# Nanobody side chains at the surface of TusA

The target is a sulfurtransferase TusA family protein: MVRHIVDARGSFCPGPITELIKTYRKAQTGDEIELLATDPAAKSDVAAWAAKSKNEVVEVKDEEGYIKIVIRVLSKGS

The starting nanobody, numbered sequentially along its chain, is: QVQLVESGGGVVQTGDSLMLSCTVSGHISSDYANGWFRQTPRKQREFVAAITSSDGITIYGNSVKGRFTVSRDNAKNMVYLRMNSLKPEDTAVYFCAVFALGGALSRTPNLYDYWGQGTQVTVSS

This is the structural model for those sequences.
Amino acid sequence: MVRHIVDARGSFCPGPITELIKTYRKAQTGDEIELLATDPAAKSDVAAWAAKSKNEVVEVKDEEGYIKIVIRVLSKGS
Amino acid sequence: QVQLVESGGGVVQTGDSLMLSCTVSGHISSDYANGWFRQTPRKQREFVAAITSSDGITIYGNSVKGRFTVSRDNAKNMVYLRMNSLKPEDTAVYFCAVFALGGALSRTPNLYDYWGQGTQVTVSS
């Protein structure tokens, strides 16, 4: 299991979700993707993406000035 | 106000089956996931199963995979946990919960927004 870190702080929609998806394409089932984001839309965008892509939200943490969202890869689009 | 009420717990024998139900009432303004968790007196709350409200996608805890099945009845807004091949290790208080974030699934209990009071399941040898 590998944790991929995506630092998208300073990016605006659709930047954070786009970078997450690029990383997801390289990830394997069982890997985690940690997204750091400042865009207020990132939390809802990532959650909606995780729901549609059938992947898991593992962590949502409000830090000082940004949010950390961790996704576990359960499914790779065939 | 969202309320969750579990039912169907009880005392059964090793190898038996049991079905738990959870009635979800109130308004949830987003797509969500229903989760089942369980707790024994000396352990942290353990993830059992989860299912999405929209398309019925499921995940299971490793200790129950292949034995338990989570399902939904969307018309009745009910969630079920069918437990087959029960073992003494399955003895616990079982909780129904809701994770209301865009329909996403999670095994992480701290992310869940609403919780039921729990129902006791006891599996005798």
């Amino acid at each position: 299991m590998v944790r991929h870190i995506v630092d998208a702080r300073g990016s605006f929609c659709p930047g954070p979700i786009t970078e997450l998806i690029k990383t997801y394409r390289k990830a394997q089932t069982g890997d985690e993707i940690e997204l750091l984001a400042t865009d207020p839309a990132a939390k809802s965008d990532v959650a909606a993406w995780a729901a549609k892509s059938k992947n898991e939200v593992v962590e949502v943490k409000d830090e000082e000035g940004y949010i950390k969202i961790v996704i576990r890869v359960l499914s790779k689009g065939s | 106000q969202v309320q969750l009420v579990e039912s169907g717990g009880g005392v059964v024998q090793t190898g038996d089956s049991l079905m738990l139900s959870c009635t979800v009432s109130g308004h949830i303004s987003s797509d969500y996931a229903n989760g089942w968790f369980r707790q024994t007196p000396r352990k942290q709350r353990e993830f059992v199963a989860a299912i999405t409200s929209s398309d019925g996608i499921t995940i299971y805890g490793n200790s129950v995979k292949g034995r338990f099945t989570v399902s939904r009845d969307n018309a009745k807004n009910m969630v079920y946990l069918r437990m087959n091949s029960l073992k003494p290790e399955d003895t616990a208080v079982y909780f129904c919960a809701v994770f209301a974030l865009g329909g996403a699934l999670s095994r992480t209990p701290n992310l869940y927004d609403y919780w039921g009071q729990g129902t006791q399941v006891t599996v005798s040898s």

All structures and binding effects here are computed predictions, not measurements.

## CDR2 and the target's helix

In the binder, I57 of CDR2 rests on target K54, and G102 of CDR3 grazes helix residues A47, A48 and A51. What does I57F+G102F do?

The modelled interface improves greatly, making this the best design so far. F57 reaches target K54 and L74, while F102 covers S44, A47 and A48. Binder D55 gains a salt bridge to target K54, and binder L105 now touches E56. Small helix residues plausibly leave room for a ring, though neither swap is isolated.

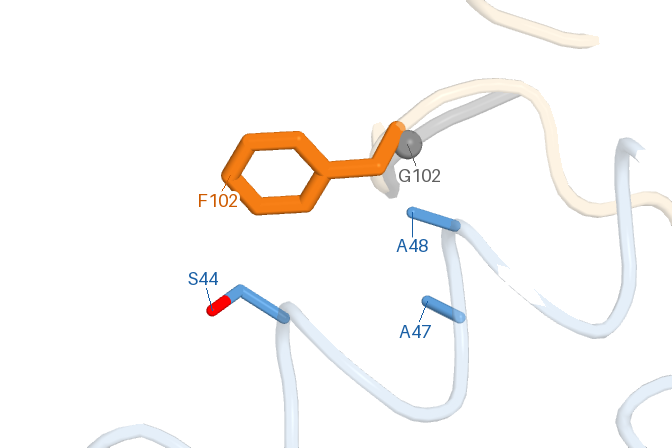
G102F beside target S44, A47 and A48, with the old side chain gray, the new one orange and the target blue. Here and below, any dashes link polar atoms that lie close in one sampled model; the text follows the consensus of the predictions, so the two can differ.

Binder A104 touches target A47 and V57, and S106 hydrogen-bonds to that valine's backbone. With F102 on the helix, how does F102Y+A104F+S106Y fare?

It is far inferior by the score, and no reliable pose emerges. Larger rings may crowd a close-fitting surface.

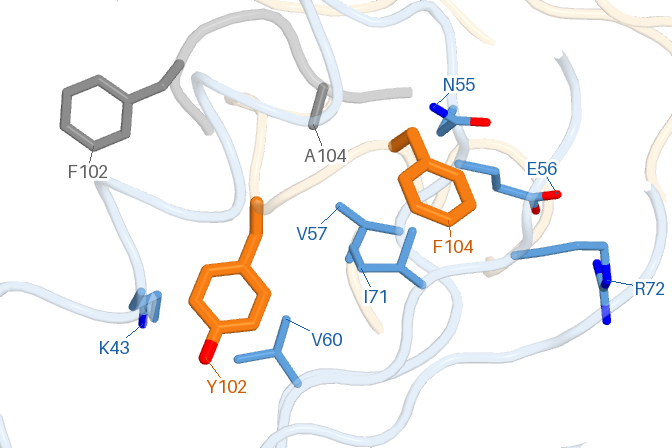
A104F and F102Y overlaid on the earlier pose, near target K43, V57 and V60.

Binder L111 lies against target V57, V58 and V60. What follows from F57L+F102G+L111F, which also removes the rings on target K54 and the helix?

The design is predicted to destabilize the complex severely, leaving its placement uncertain. Lost ring packing and added bulk at 111 are both possible causes.

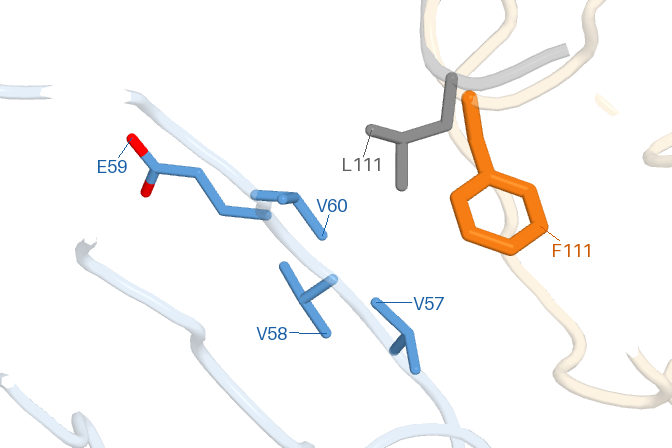
L111F overlaid on the earlier pose, beside target V57 through V60.

## The target's strand

Binder L105 touches target E56 and pairs backbones with V57, while R107 salt-bridges E56 despite nearby R72. What about F57G+L105V+R107K, which also changes the ring on target K54 and L74?

The modelled interface deteriorates sharply. G57 makes no lasting contact, V105 keeps only the backbone bond, and K107 still touches and hydrogen-bonds to target E56 but forms no salt bridge. Binder T108 also loses its bond to target V58. Positive charge alone apparently does not reproduce arginine's reach and geometry.

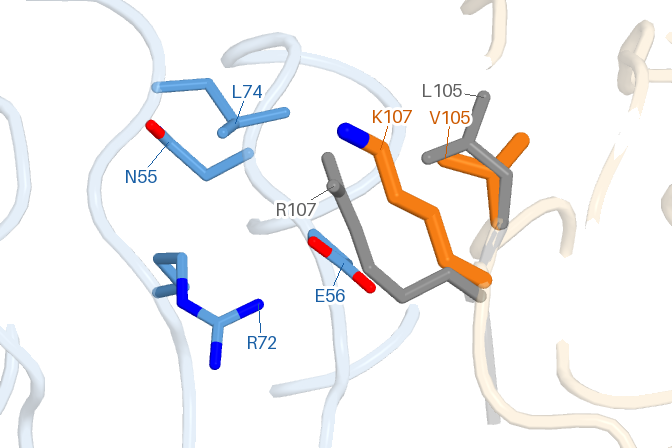
R107K and L105V near target N55, E56, R72 and L74.

Binder I59 brushes target E56 and L74, while L105 and L111 line the strand. How does I59V+L105Y+L111Y compare?

By the score it is far inferior, with no dependable binding pose. Tyrosines may be too bulky for these leucine sites.

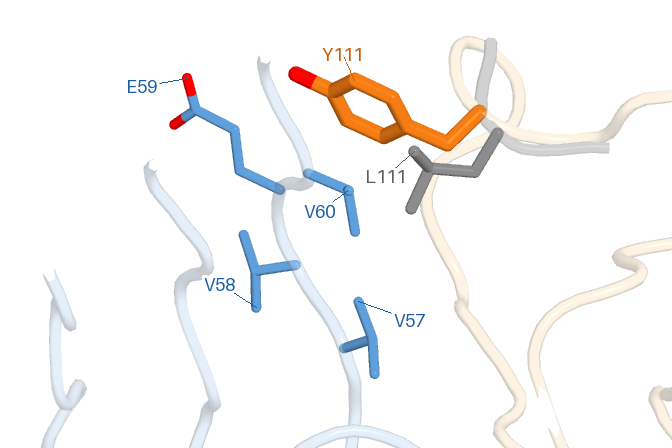
L111Y beside target V57 through V60.

Binder T108 hydrogen-bonds to the backbone of target V58, F102 covers the helix, and L111 meets the strand's valines. What does F102Y+T108I+L111F bring?

A large destabilization is predicted, and the pose is unresolved. Isoleucine lacks threonine's hydrogen-bonding hydroxyl, though either ring swap could also matter.

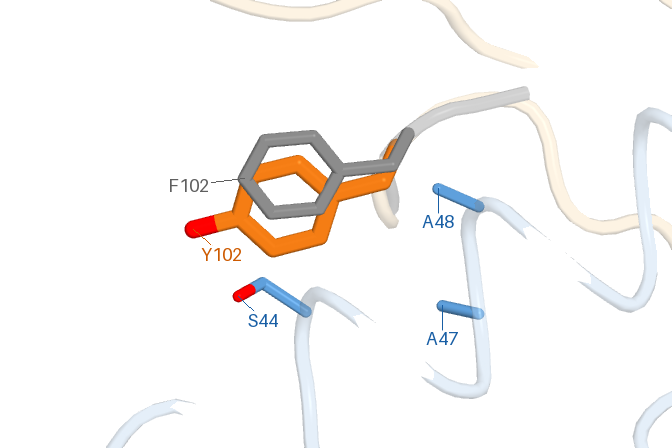
F102Y beside target S44, A47 and A48.

## Between helix and strand

Binder L101 touches target K43 and A47, F99 touches V57, and S53 has no regular partner. What is the effect of S53D+F99L+L101M?

The modelled interface improves, and this becomes the best design so far. M101 keeps the helix contacts and adds target V57 and V60, while D53 and L99 make no lasting contact. Flexible methionine seems suited to spanning helix and strand, but its share of the gain is unknown.

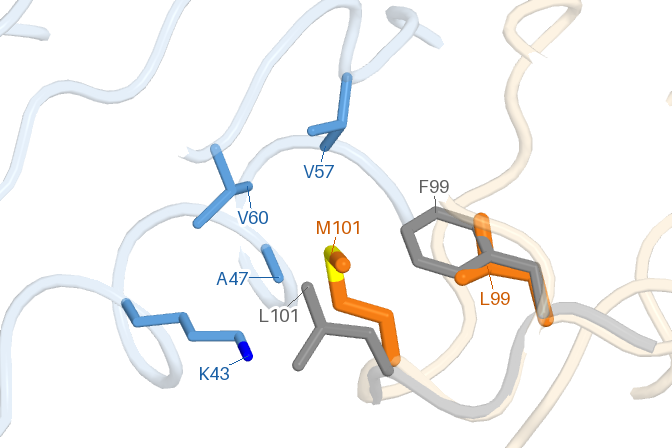
L101M and F99L near target K43, A47, V57 and V60.

Binder F102 sits on the helix, R107 pairs with target E56, and T108 bonds to V58. Where does F102L+R107G+T108L lead?

It falls far below the best design so far by the score and yields no trustworthy pose. Losing both a salt bridge and a side-chain hydrogen bond probably contributes.

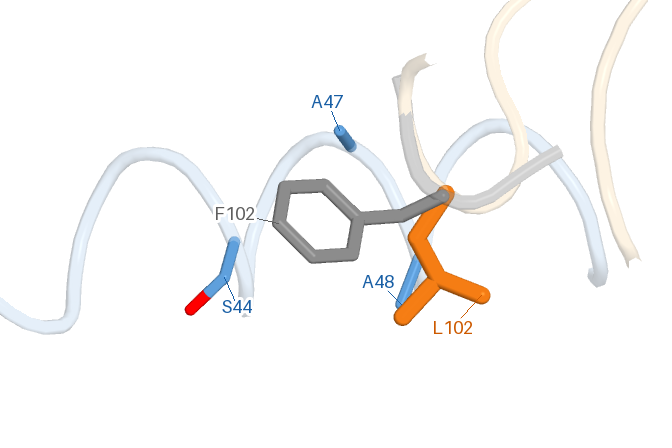
F102L overlaid on the earlier pose, beside target S44, A47 and A48.

Binder A100 and D113 have no consistent target contacts, whereas T108 bonds to target V58. How does A100R+T108N+D113N turn out?

It is predicted to stabilize the complex and is carried forward. N108 preserves the bond, and R100 and N113 remain without steady partners. Binder F102 adds target K43, A104 trades A47 for A51, and L111 loses V60. These shifts do not clearly explain the gain.

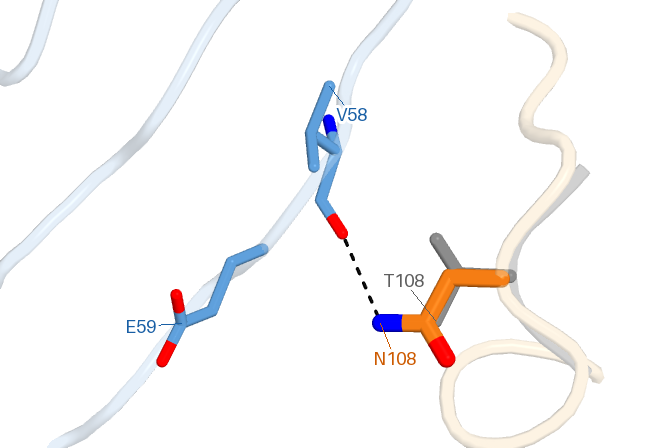
T108N beside target V58 and E59.

## CDR3 along the strand's edge

Binder S106, R107 and N108 hydrogen-bond to target V57, E56 and V58, respectively. What happens with S106K+R107S+N108G?

The modelled interface deteriorates greatly. The nanobody adopts a different pose, with K106 bonding to the backbone of target R9 and touching G10, and S107 and G108 without stable contacts. The original polar trio likely helps position the loop.

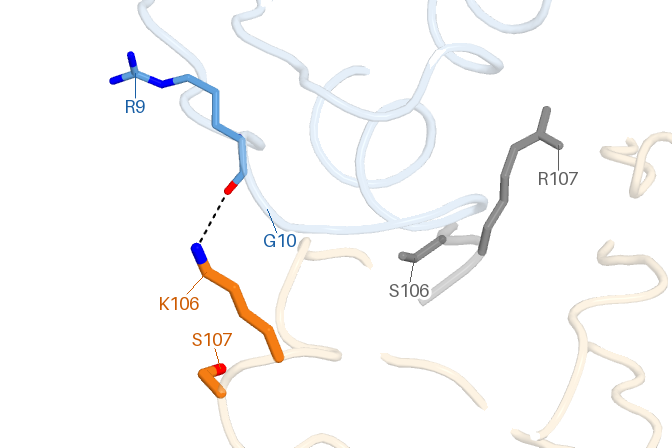
S106K and R107S near target R9 and G10, with the old binder superimposed on the new pose.

Binder R107 engages target E56, and L111 rests on V57. What does R107P+L111D do?

This design is far inferior by the score, and its pose cannot be settled. Proline has neither a charge nor a backbone NH, and aspartate would put a charge against a nonpolar valine.

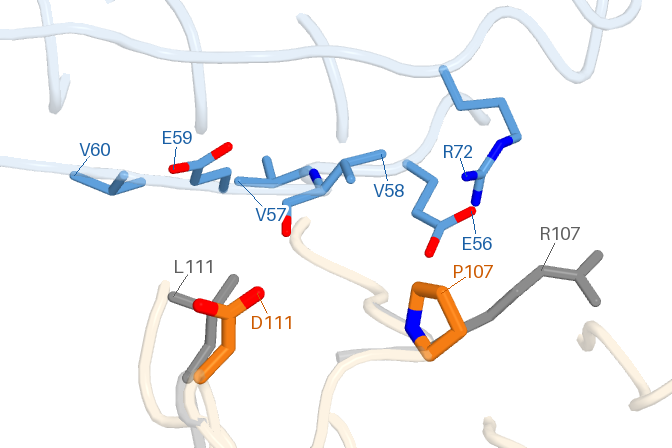
R107P and L111D overlaid on the earlier pose, near target E56 through V60 and R72.

With binder N108 bonded to target V58 and L111 against V57, how does N108H+L111M perform?

It is predicted to destabilize the complex substantially. H108 touches target V58 without the hydrogen bond, M111 spreads across V57, V58 and E59, and binder A104 loses target A51. Broader packing apparently cannot replace that bond.

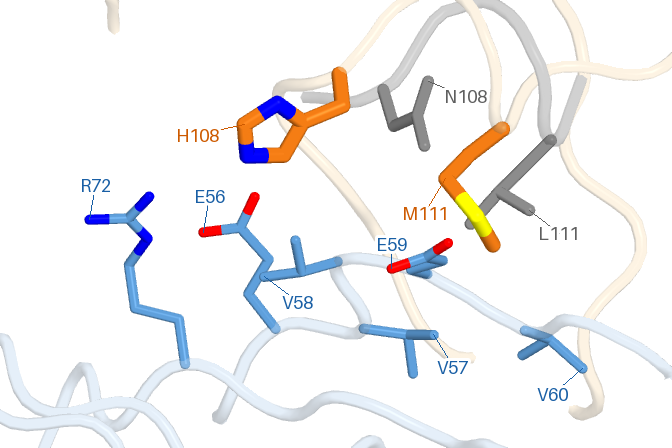
L111M and N108H beside target E56 through V60.

Binder F57 covers target K54 and L74, G103 skims A51, and L111 meets V57. What comes of F57I+G103E+L111F?

The modelled interface deteriorates severely, with no credible pose. Glutamate may not fit where glycine approaches the helix, although the other swaps also appear in inferior designs.

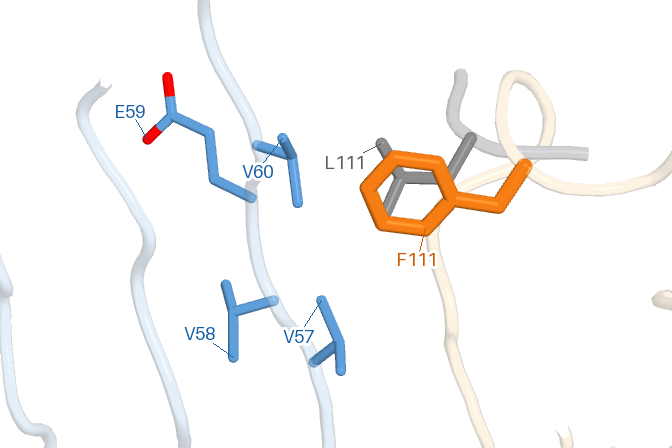
L111F beside target V57 through V60.

Binder L105 touches target E56, and both it and S106 bond to the backbone of V57. What is the result of L105H+S106T?

The score places it far below the best design so far, and no pose is well supported. A polar ring or an extra methyl may disturb the close approach to the strand.

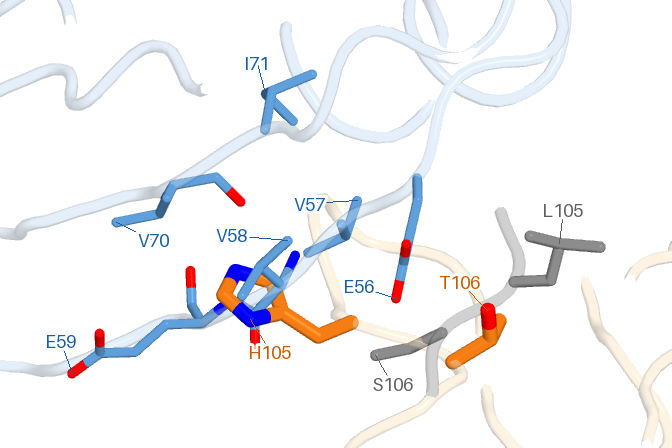
L105H and S106T overlaid on the earlier pose, near target E56 through E59.

## The helix face and its neighbours

Binder F102 spans target K43, S44, A47 and A48, while L105 lies along E56 and V57. How does F102P+L105Y fare?

Strong destabilization is predicted, with the binder's position left uncertain. Proline offers less surface and restricts the loop, while tyrosine may crowd the strand.

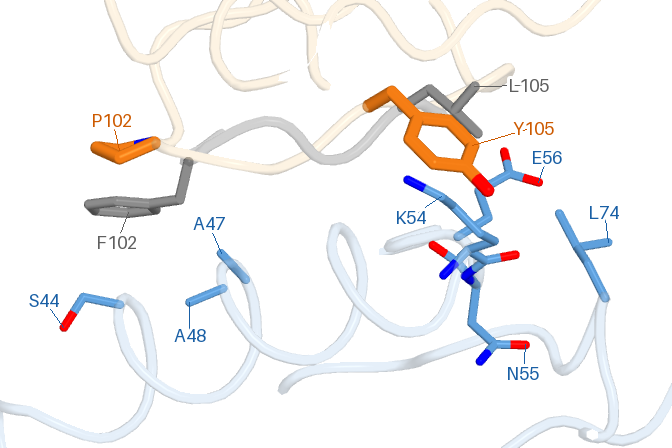
L105Y and F102P near target S44, A47, A48, K54 and E56.

Binder M101 bridges helix and strand, F102 covers the helix, and L105 adjoins target E56 and V57. What about M101L+F102N+L105P?

The modelled interface deteriorates, though less drastically. L101 misses target V60, and N102 hydrogen-bonds to S44 and touches A47 and A48 but not K43. P105 retains both strand contacts, binder A104 returns from target A51 to A47, and L111 regains V60. The new polar bonds may not repay the reduced packing at 101 and 102.

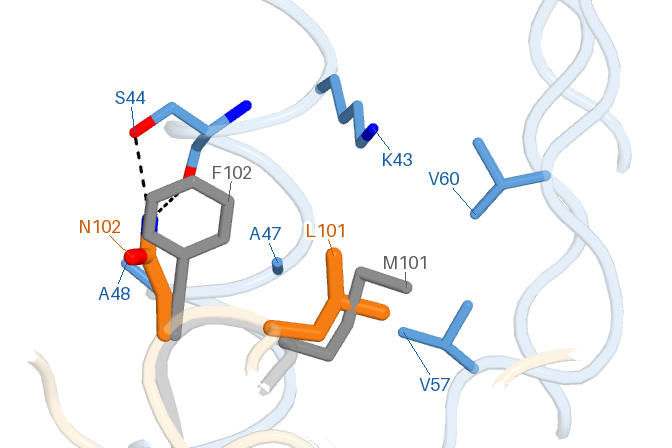
F102N and M101L near target K43, S44, A47, A48, V57 and V60.

Binder F57 rests on target K54 and L74, F102 on the helix, and N108 bonds to V58. What does F57N+F102L+N108T give?

It is inferior by the score. T108 keeps the bond, but N57 misses target L74 and L102 misses K43. Binder M101, A104 and L105 also lose target A47, V57 and E56, respectively. Smaller side chains seem to loosen the surrounding fit.

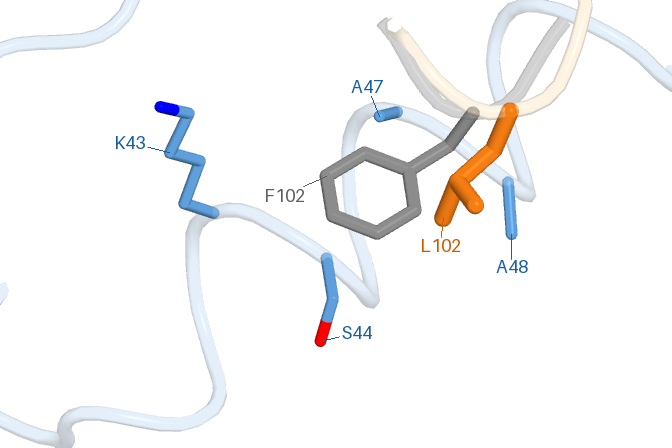
F102L beside target K43, S44, A47 and A48.

## What this target wants

The best design overall carries S53D+I57F+F99L+A100R+L101M+G102F+T108N+D113N. It is far superior to the start by the score, and its interface is confidently predicted.

Its sequence is: QVQLVESGGGVVQTGDSLMLSCTVSGHISSDYANGWFRQTPRKQREFVAAITDSDGFTIYGNSVKGRFTVSRDNAKNMVYLRMNSLKPEDTAVYFCAVLRMFGALSRNPNLYNYWGQGTQVTVSS

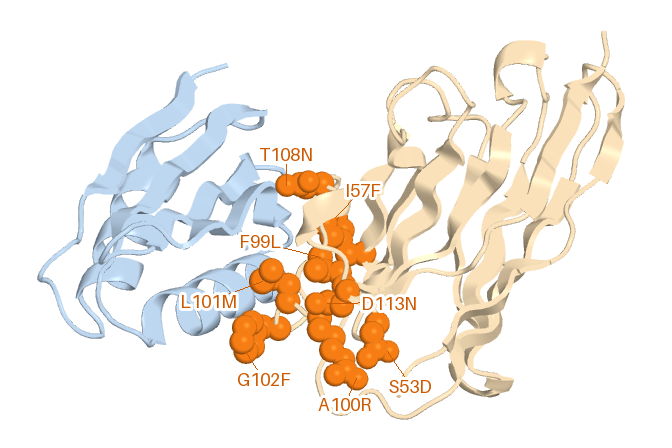
The final complex, with the target pale blue, the binder pale orange and side chains that differ from the start as orange spheres.

The predictions favor nonpolar packing beside a row of hydrogen bonds. For packing, they favor phenylalanine at binder 102 over the target's helix, methionine at 101 reaching target V57 and V60, and phenylalanine at 57 on target K54 and L74. Binder D55 adds a salt bridge to target K54.

Along target E56 to V58, they favor the binder's backbone pairing at L105, a small hydroxyl at S106, arginine at 107 for the salt bridge, and asparagine or threonine at 108. Binder G103 and A104 stay small, and 111 stays leucine.

They argue against shrinking the two phenylalanines, adding rings at binder 104 to 106 or 111, placing a charge at 111, and giving up the polar contacts at 106 to 108. Because every design combines swaps, each single-position preference remains an inference.